# Side-chain changes at a nanobody interface with a Corynebacterium HMA domain

The target was an HMA domain-containing protein from Corynebacterium.

Target sequence: MQKTYTLHGTLNDFSRENLITQVSELPGMQGAELAQSEKASNEWTLEVTGELISDEWIEGTVESAGLVVNEDD

Starting nanobody, numbered sequentially along the chain: QVQLQESGGGSVQAGGSLTLSCAASGYTSGIRAMGWFRQAPGKENEGVAAISSSSGSTTYADSVKGRFTISRDNAKDTVYLRMNSLKPEDTAIYYCASLARLPGYPDYSVYWGQGTQVTVSS

The predicted pose of the binder on its target:
Amino acid sequence: MQKTYTLHGTLNDFSRENLITQVSELPGMQGAELAQSEKASNEWTLEVTGELISDEWIEGTVESAGLVVNEDD
Amino acid sequence: QVQLQESGGGSVQAGGSLTLSCAASGYTSGIRAMGWFRQAPGKENEGVAAISSSSGSTTYADSVKGRFTISRDNAKDTVYLRMNSLKPEDTAIYYCASLARLPGYPDYSVYWGQGTQVTVSS
Repeated sequence: MQKTYTLHGTLNDFSRENLITQVSELPGMQGAELAQSEKASNEWTLEVTGELISDEWIEGTVESAGLVVNEDD
Repeated sequence: QVQLQESGGGSVQAGGSLTLSCAASGYTSGIRAMGWFRQAPGKENEGVAAISSSSGSTTYADSVKGRFTISRDNAKDTVYLRMNSLKPEDTAIYYCASLARLPGYPDYSVYWGQGTQVTVSS
């Protein structure tokens, strides 16, 4: 199962890798990828893969990194 | 601190039903979501079901959709997993987990229960 989130906020290289690791270590997750938007440097796309993907678990982890999740669906 | 206590596990025949319970105590007002996870012998932990504390919206793993139902009793800070049409491959230790933020801490953390064994015989 795969899901994509749009995020707002600023990350440095260390915080970027830390966020990927934290999401990948959440229960039910298998992996995570984070890409910076080419249109705006404070926008990001987070793609997650897992057996159980809960918006609340992702949003909580993303907020702990200082970003905000934009729900577009 | 958030403490989680699972109950309701046991042995059943294939096709049977069980309902697991998870009672949360301690600082429960900081809980954002709760879920059920399971680990079979020699396998990695896998997600089963999750429920939002605020909206009550639910999510299920594909392997359990249509057979398992997660629900919540807001008055008791208790989450349930109703398991129907059980199969031998559902045999595992089932863990309750919560995503919670404690007062004075900026981050959410995952809190786990001790686990309850479910055994499904063919």

None of these binders was made or tested; all structures and binding effects are computed predictions.

## CDR1 and CDR2 near target W57

The first trial combined R32→H + G35→R in the binder's CDR1, and the predicted result was poorer binding. R32 had formed salt bridges with target E56, E59 and E63, while G35 had only grazed target W57. The variant could not be placed reliably on the target. Histidine is shorter than arginine and mostly uncharged, and position 35 may have lacked room for a long side chain, so either change could have been responsible.

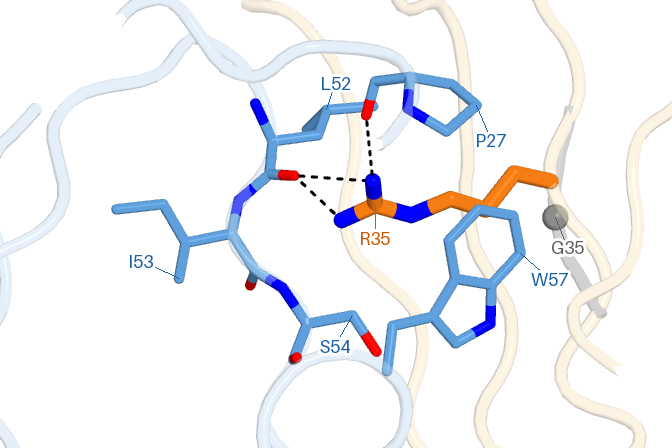
G35→R near target P27, L52 and W57, with the old side chain gray, the new one orange and target residues blue. Only one of the repeated predictions is pictured each time, with dashes for its possible hydrogen bonds; a bond that most other predictions lack is treated as absent in the text.

In this binder, A50→M in CDR2 was predicted to reduce binding. The alanine had lightly touched target L52, S54 and W57, and with methionine no dependable binding mode emerged. The space there probably suited a small residue. The starting design was retained.

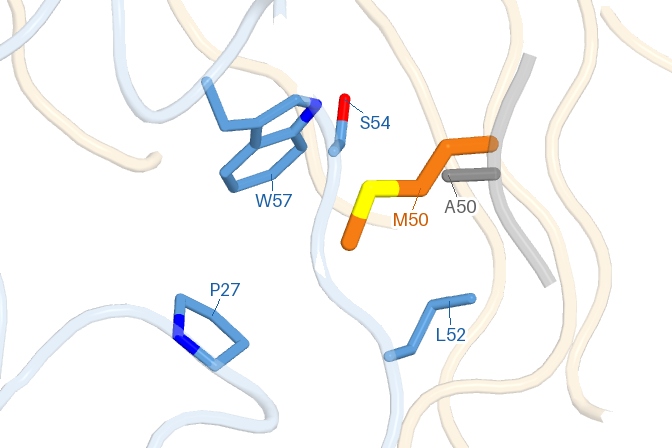
A50→M with target L52, S54 and W57.

## CDR3 and the target helix

The L99→F variant in CDR3 was evaluated next, and the predicted verdict was beneficial. Leucine had packed only against target W57, whereas phenylalanine also reached E56 and G60 on the same helix. Glycine leaves a helix surface open, and a flat ring plausibly covered that patch beside the tryptophan. Binder A33 also gained contact with target E56, and binder T59 with target S54. This became the best design so far.

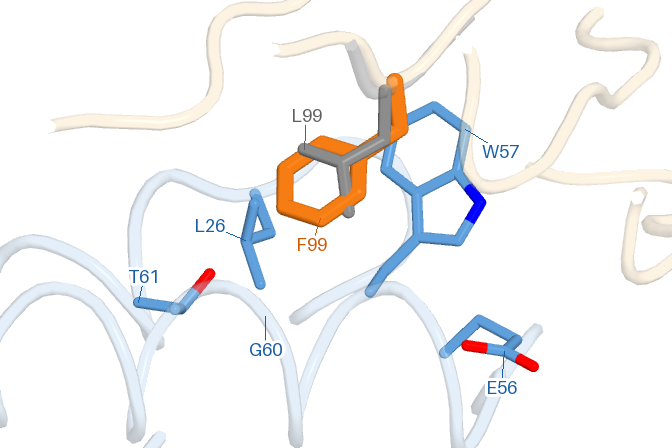
L99→F with target E56, W57 and G60.

For S98→L + Y108→F, both in CDR3, the prediction was poorer binding. Position 98 still only brushed target W57, and the ring at 108 still rested on target G60, although binder A33 lost its contact with target E56. These small differences did not clearly explain the decline, and the pair was discarded.

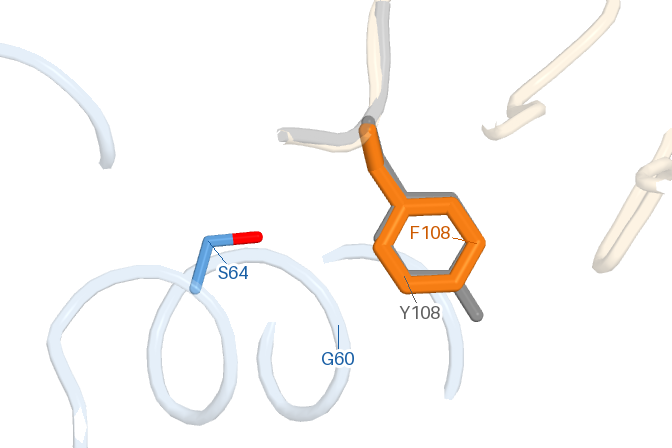
Y108→F with target G60 and S64.

Introducing F99→W + D107→E was predicted to reduce binding sharply. F99 had lain across target E56, W57 and G60, and D107 against target S64, but the variant had no reliable placement. Both replacements kept the chemical class while adding size, suggesting that at least one exceeded the available room.

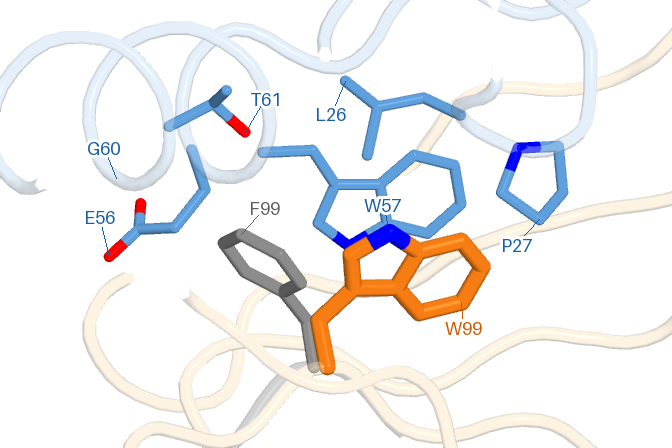
F99→W with target E56, W57, G60 and T61.

On its own, Y108→V was judged strongly detrimental to predicted binding. The tyrosine had covered target G60, and with valine the complex could not be modelled with confidence. A short, branched side chain probably could not span the same stretch of helix.

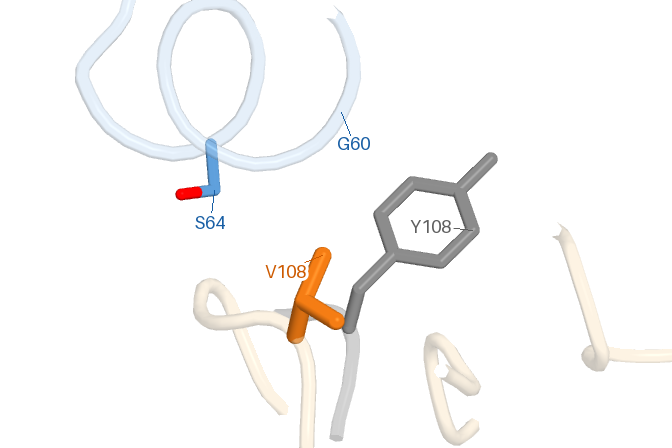
Y108→V with target G60 and S64.

## Around the helix glutamates and W57

The outcome of R32→Y + S54→R, in the binder's CDR1 and CDR2, was much poorer predicted binding. Tyrosine removed the charge that had paired with target E56, E59 and E63, while the new arginine replaced a serine at the fringe of target E56. No convincing complex formed, so positive charge was apparently not freely transferable between these sites.

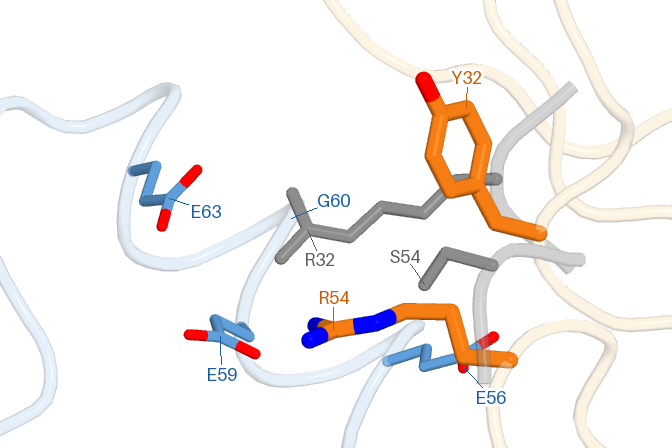
R32→Y + S54→R with target E56, E59, G60 and E63.

In the binder's CDR3, S98→E + D107→V was expected to weaken binding greatly. It put a charge where serine had skimmed target W57 and removed one beside target S64. The variant's position on the target was uncertain, and the two effects could not be separated.

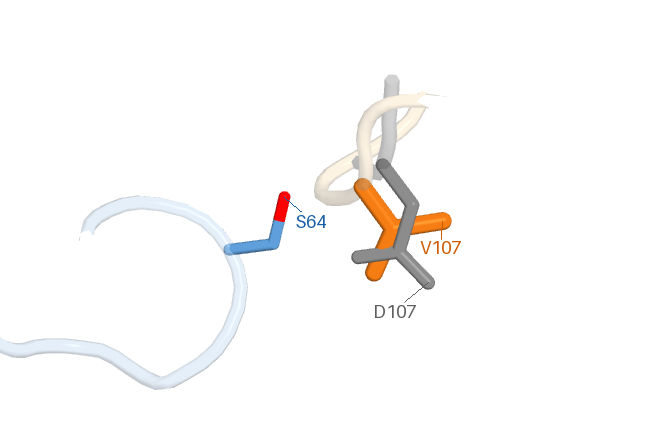
D107→V with target S64.

The A50→Q + A97→Y + F99→V variant received a strongly unfavorable prediction. It enlarged two binder alanines bordering target W57 and removed the ring that had packed against it. No trustworthy binding mode remained; crowding and lost packing were both plausible causes.

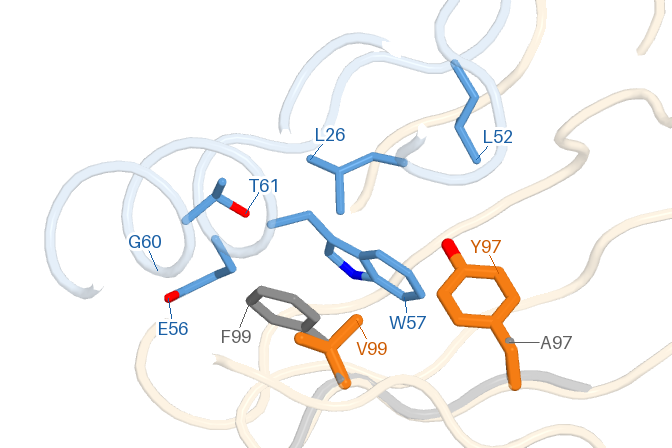
F99→V + A97→Y laid onto the earlier design's pose, with target L52, W57 and G60.

With S98→D + D107→N + Y108→R, predicted binding was again much poorer. These changes rearranged the CDR3 charges near target W57, G60 and S64, and left no reliable placement. Losing the ring over target G60 may have contributed. The L99→F design remained the best design so far.

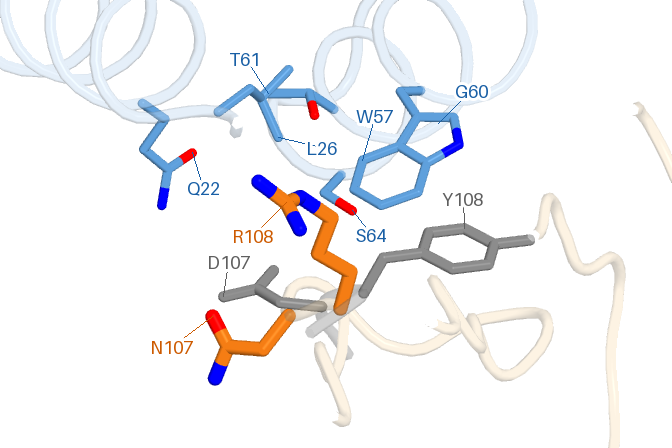
Y108→R + D107→N laid onto the earlier design's pose, with target W57, G60 and S64.

## The target's 52–55 segment and the adjoining helix

Together, G30→S + S52→G + T59→D were predicted to boost binding. In CDR2, T59 had packed against target L52 and S54 and hydrogen-bonded to the backbone of I53. Aspartate instead formed a salt bridge with target K3, packed against I53 and S54, and hydrogen-bonded to the backbone of D55, despite that residue's like charge.

Binder G52 gave up the serine's hydrogen bond to target E56, but binder S55 gained one. Binder R32, A33 and F99 stopped packing against that glutamate, and position 30 in CDR1 still made no steady contact. The new salt bridge was a plausible source of the gain, though it was not isolated. All three changes were carried forward.

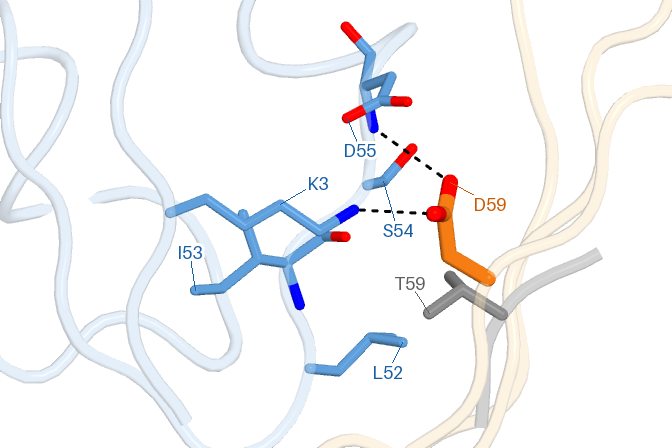
T59→D with target K3, I53, S54 and D55.

The Y108→L variant proved strongly detrimental in the prediction. Leucine still touched target G60, and binder F99 gained contact with target P27, but binder R32 lost its salt bridge to target E59 and its packing on E59 and G60. Together with the valine result, this suggested that tyrosine helped maintain the wider fit along the helix.

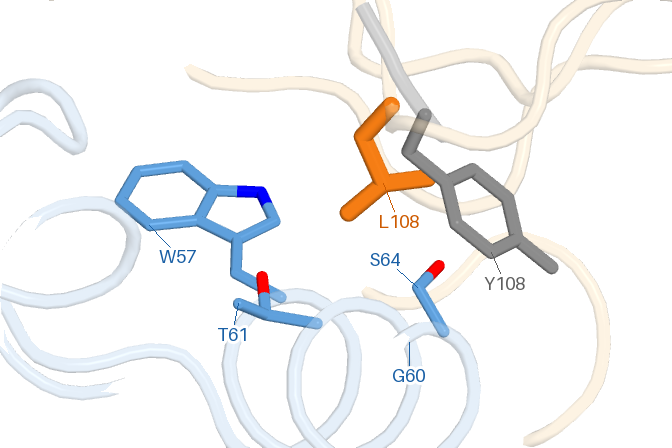
Y108→L with target W57, G60 and S64.

For D59→Y + F99→L, the computed result was poorer binding. Tyrosine packed along target S54, D55 and E56 and hydrogen-bonded to E56, but gave up the salt bridge to K3. Leucine kept target W57 and lost G60. Binder Y108 gained a backbone hydrogen bond to target S64, while R32 lost its salt bridge to target E56. The new contacts apparently did not compensate, and the pair was dropped.

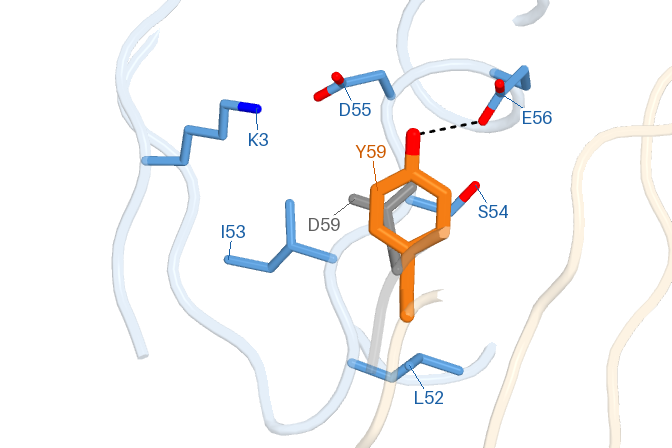
D59→Y with target K3, S54, D55 and E56.

In this binder, A97→S + F99→M was predicted to reduce binding substantially. Serine grazed target W57 as alanine had, and methionine retained the packing on W57 and G60. Binder R32 lost contact with target G60, and framework E46 with target E51. The contacts hardly accounted for so large a decline, although a flexible chain may have been a poor substitute for a rigid ring.

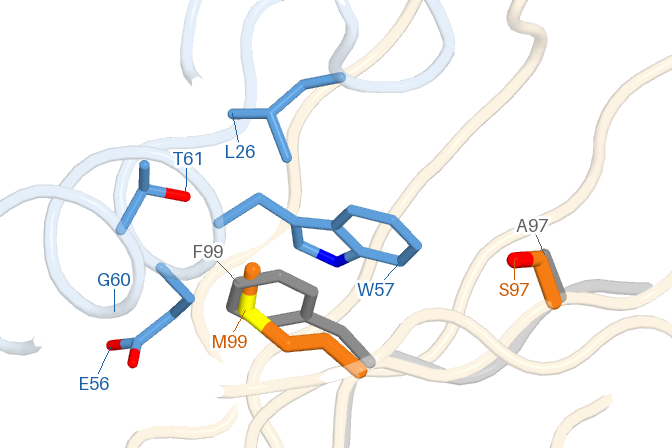
F99→M + A97→S with target W57, G60 and T61.

The predicted verdict on G52→K + D59→H + P106→L was strongly detrimental. Lysine added bulk beside target E56, histidine removed the negative partner of target K3, and leucine replaced a loop-stiffening proline near target S64. Without a dependable model of the complex, no single cause could be assigned.

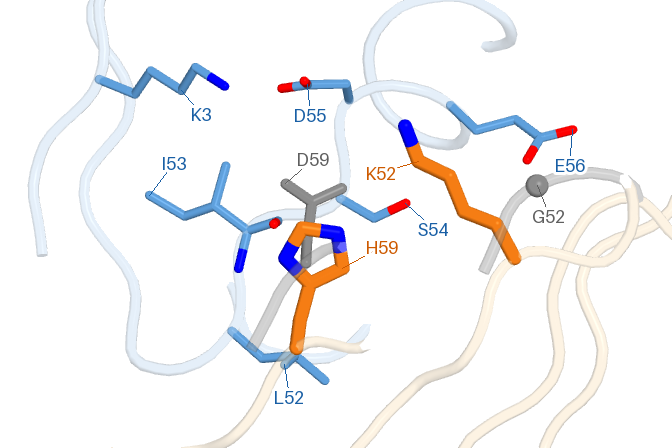
D59→H + G52→K with target K3, D55 and E56.

The pair A50→N + D59→N gave much poorer predicted binding. N50 packed against target S54, but neutral N59 lost the K3 salt bridge and the D55 backbone hydrogen bond, only brushing target L52, I53 and S54. Binder Y108 gained a backbone hydrogen bond to target S64, but binder R32, F37 and E46 lost their respective interactions with target E56, L52 and E51. Both the lost charge and crowding at 50 could have contributed.

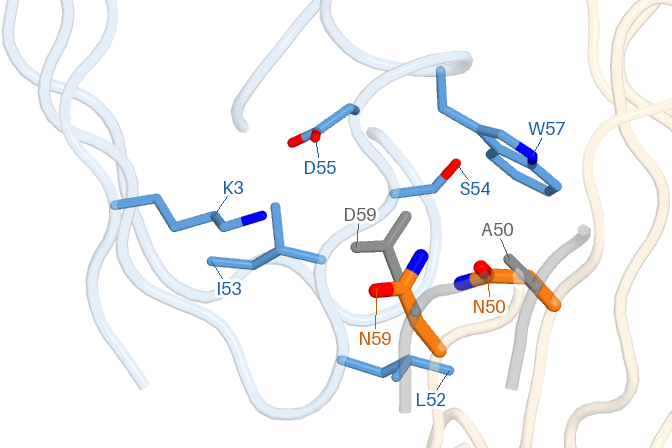
D59→N + A50→N with target K3, L52, S54 and D55.

## Both sides of target W57

Making F99→R + P106→E in CDR3 was expected to reduce binding severely. Charges replaced the ring over target W57 and G60 and the proline near target S64, and no reliable placement was found. Although the target helix was acidic, the patch beneath position 99 probably called for a nonpolar partner. The design with G30→S + S52→G + T59→D remained the best design so far.

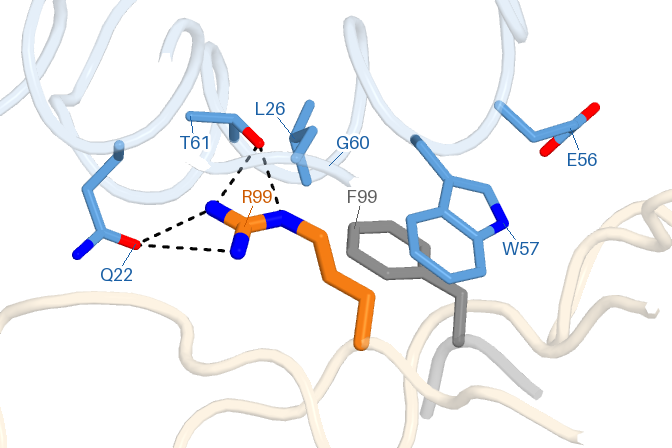
F99→R with target E56, W57 and G60.

The A33→S + S53→R variant was judged beneficial to predicted binding. In CDR1, serine kept the alanine's packing against target W57 and added a hydrogen bond to it, as a small hydroxyl can at the edge of an indole. Position 53 in CDR2 made no steady contact before or after, and binder E46 stopped packing against target E51. The hydrogen bond was the clearest explanation, but arginine might also have attracted the acidic target from a distance. Both changes were kept.

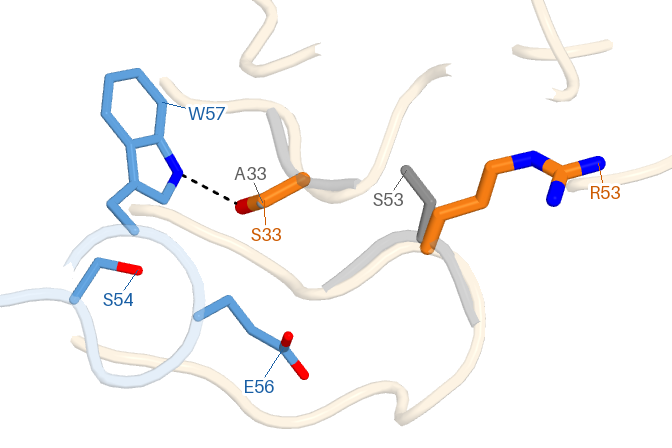
A33→S + S53→R with target S54, E56 and W57.

## The interface as a whole

The best design overall carried G30→S + A33→S + S52→G + S53→R + T59→D + L99→F. It was predicted to bind far better than the starting nanobody, with moderate confidence in the modelled interface.

Final sequence: QVQLQESGGGSVQAGGSLTLSCAASGYTSSIRSMGWFRQAPGKENEGVAAIGRSSGSTDYADSVKGRFTISRDNAKDTVYLRMNSLKPEDTAIYYCASFARLPGYPDYSVYWGQGTQVTVSS

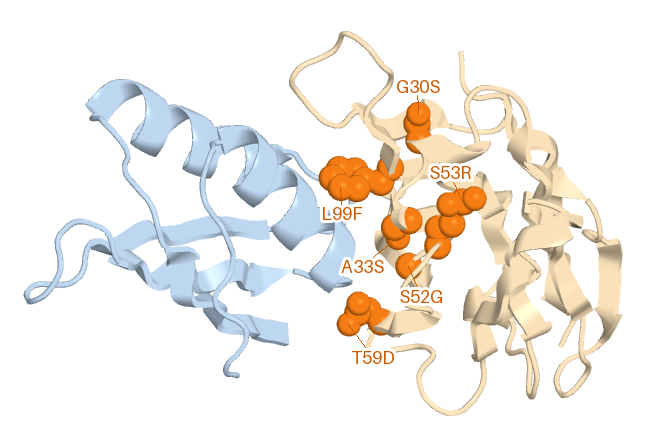
The final complex, with the target pale blue, the binder pale orange and side chains that differ from the start as orange spheres.

The predictions favored nonpolar cover over target P27, L52, W57 and G60. Binder F37, V110 and W112 supplied part of it, although they were never varied. Phenylalanine at 99 and tyrosine at 108 had the clearest support, since each outperformed aliphatic residues in single changes. Around this core, the favored binder offered arginine at 32 to target E56, E59 and E63, aspartate at 59 to target K3, and serines at 33 and 55 to hydrogen-bond with target W57 and E56, respectively.

The predictions argued against enlarging binder A50 or replacing the rings at 99 and 108. With less certainty, because the changes came in combinations, they also disfavored removing the charges at binder positions 32 and 59, or adding bulk or charge at 35, 97 and 98 beside target W57.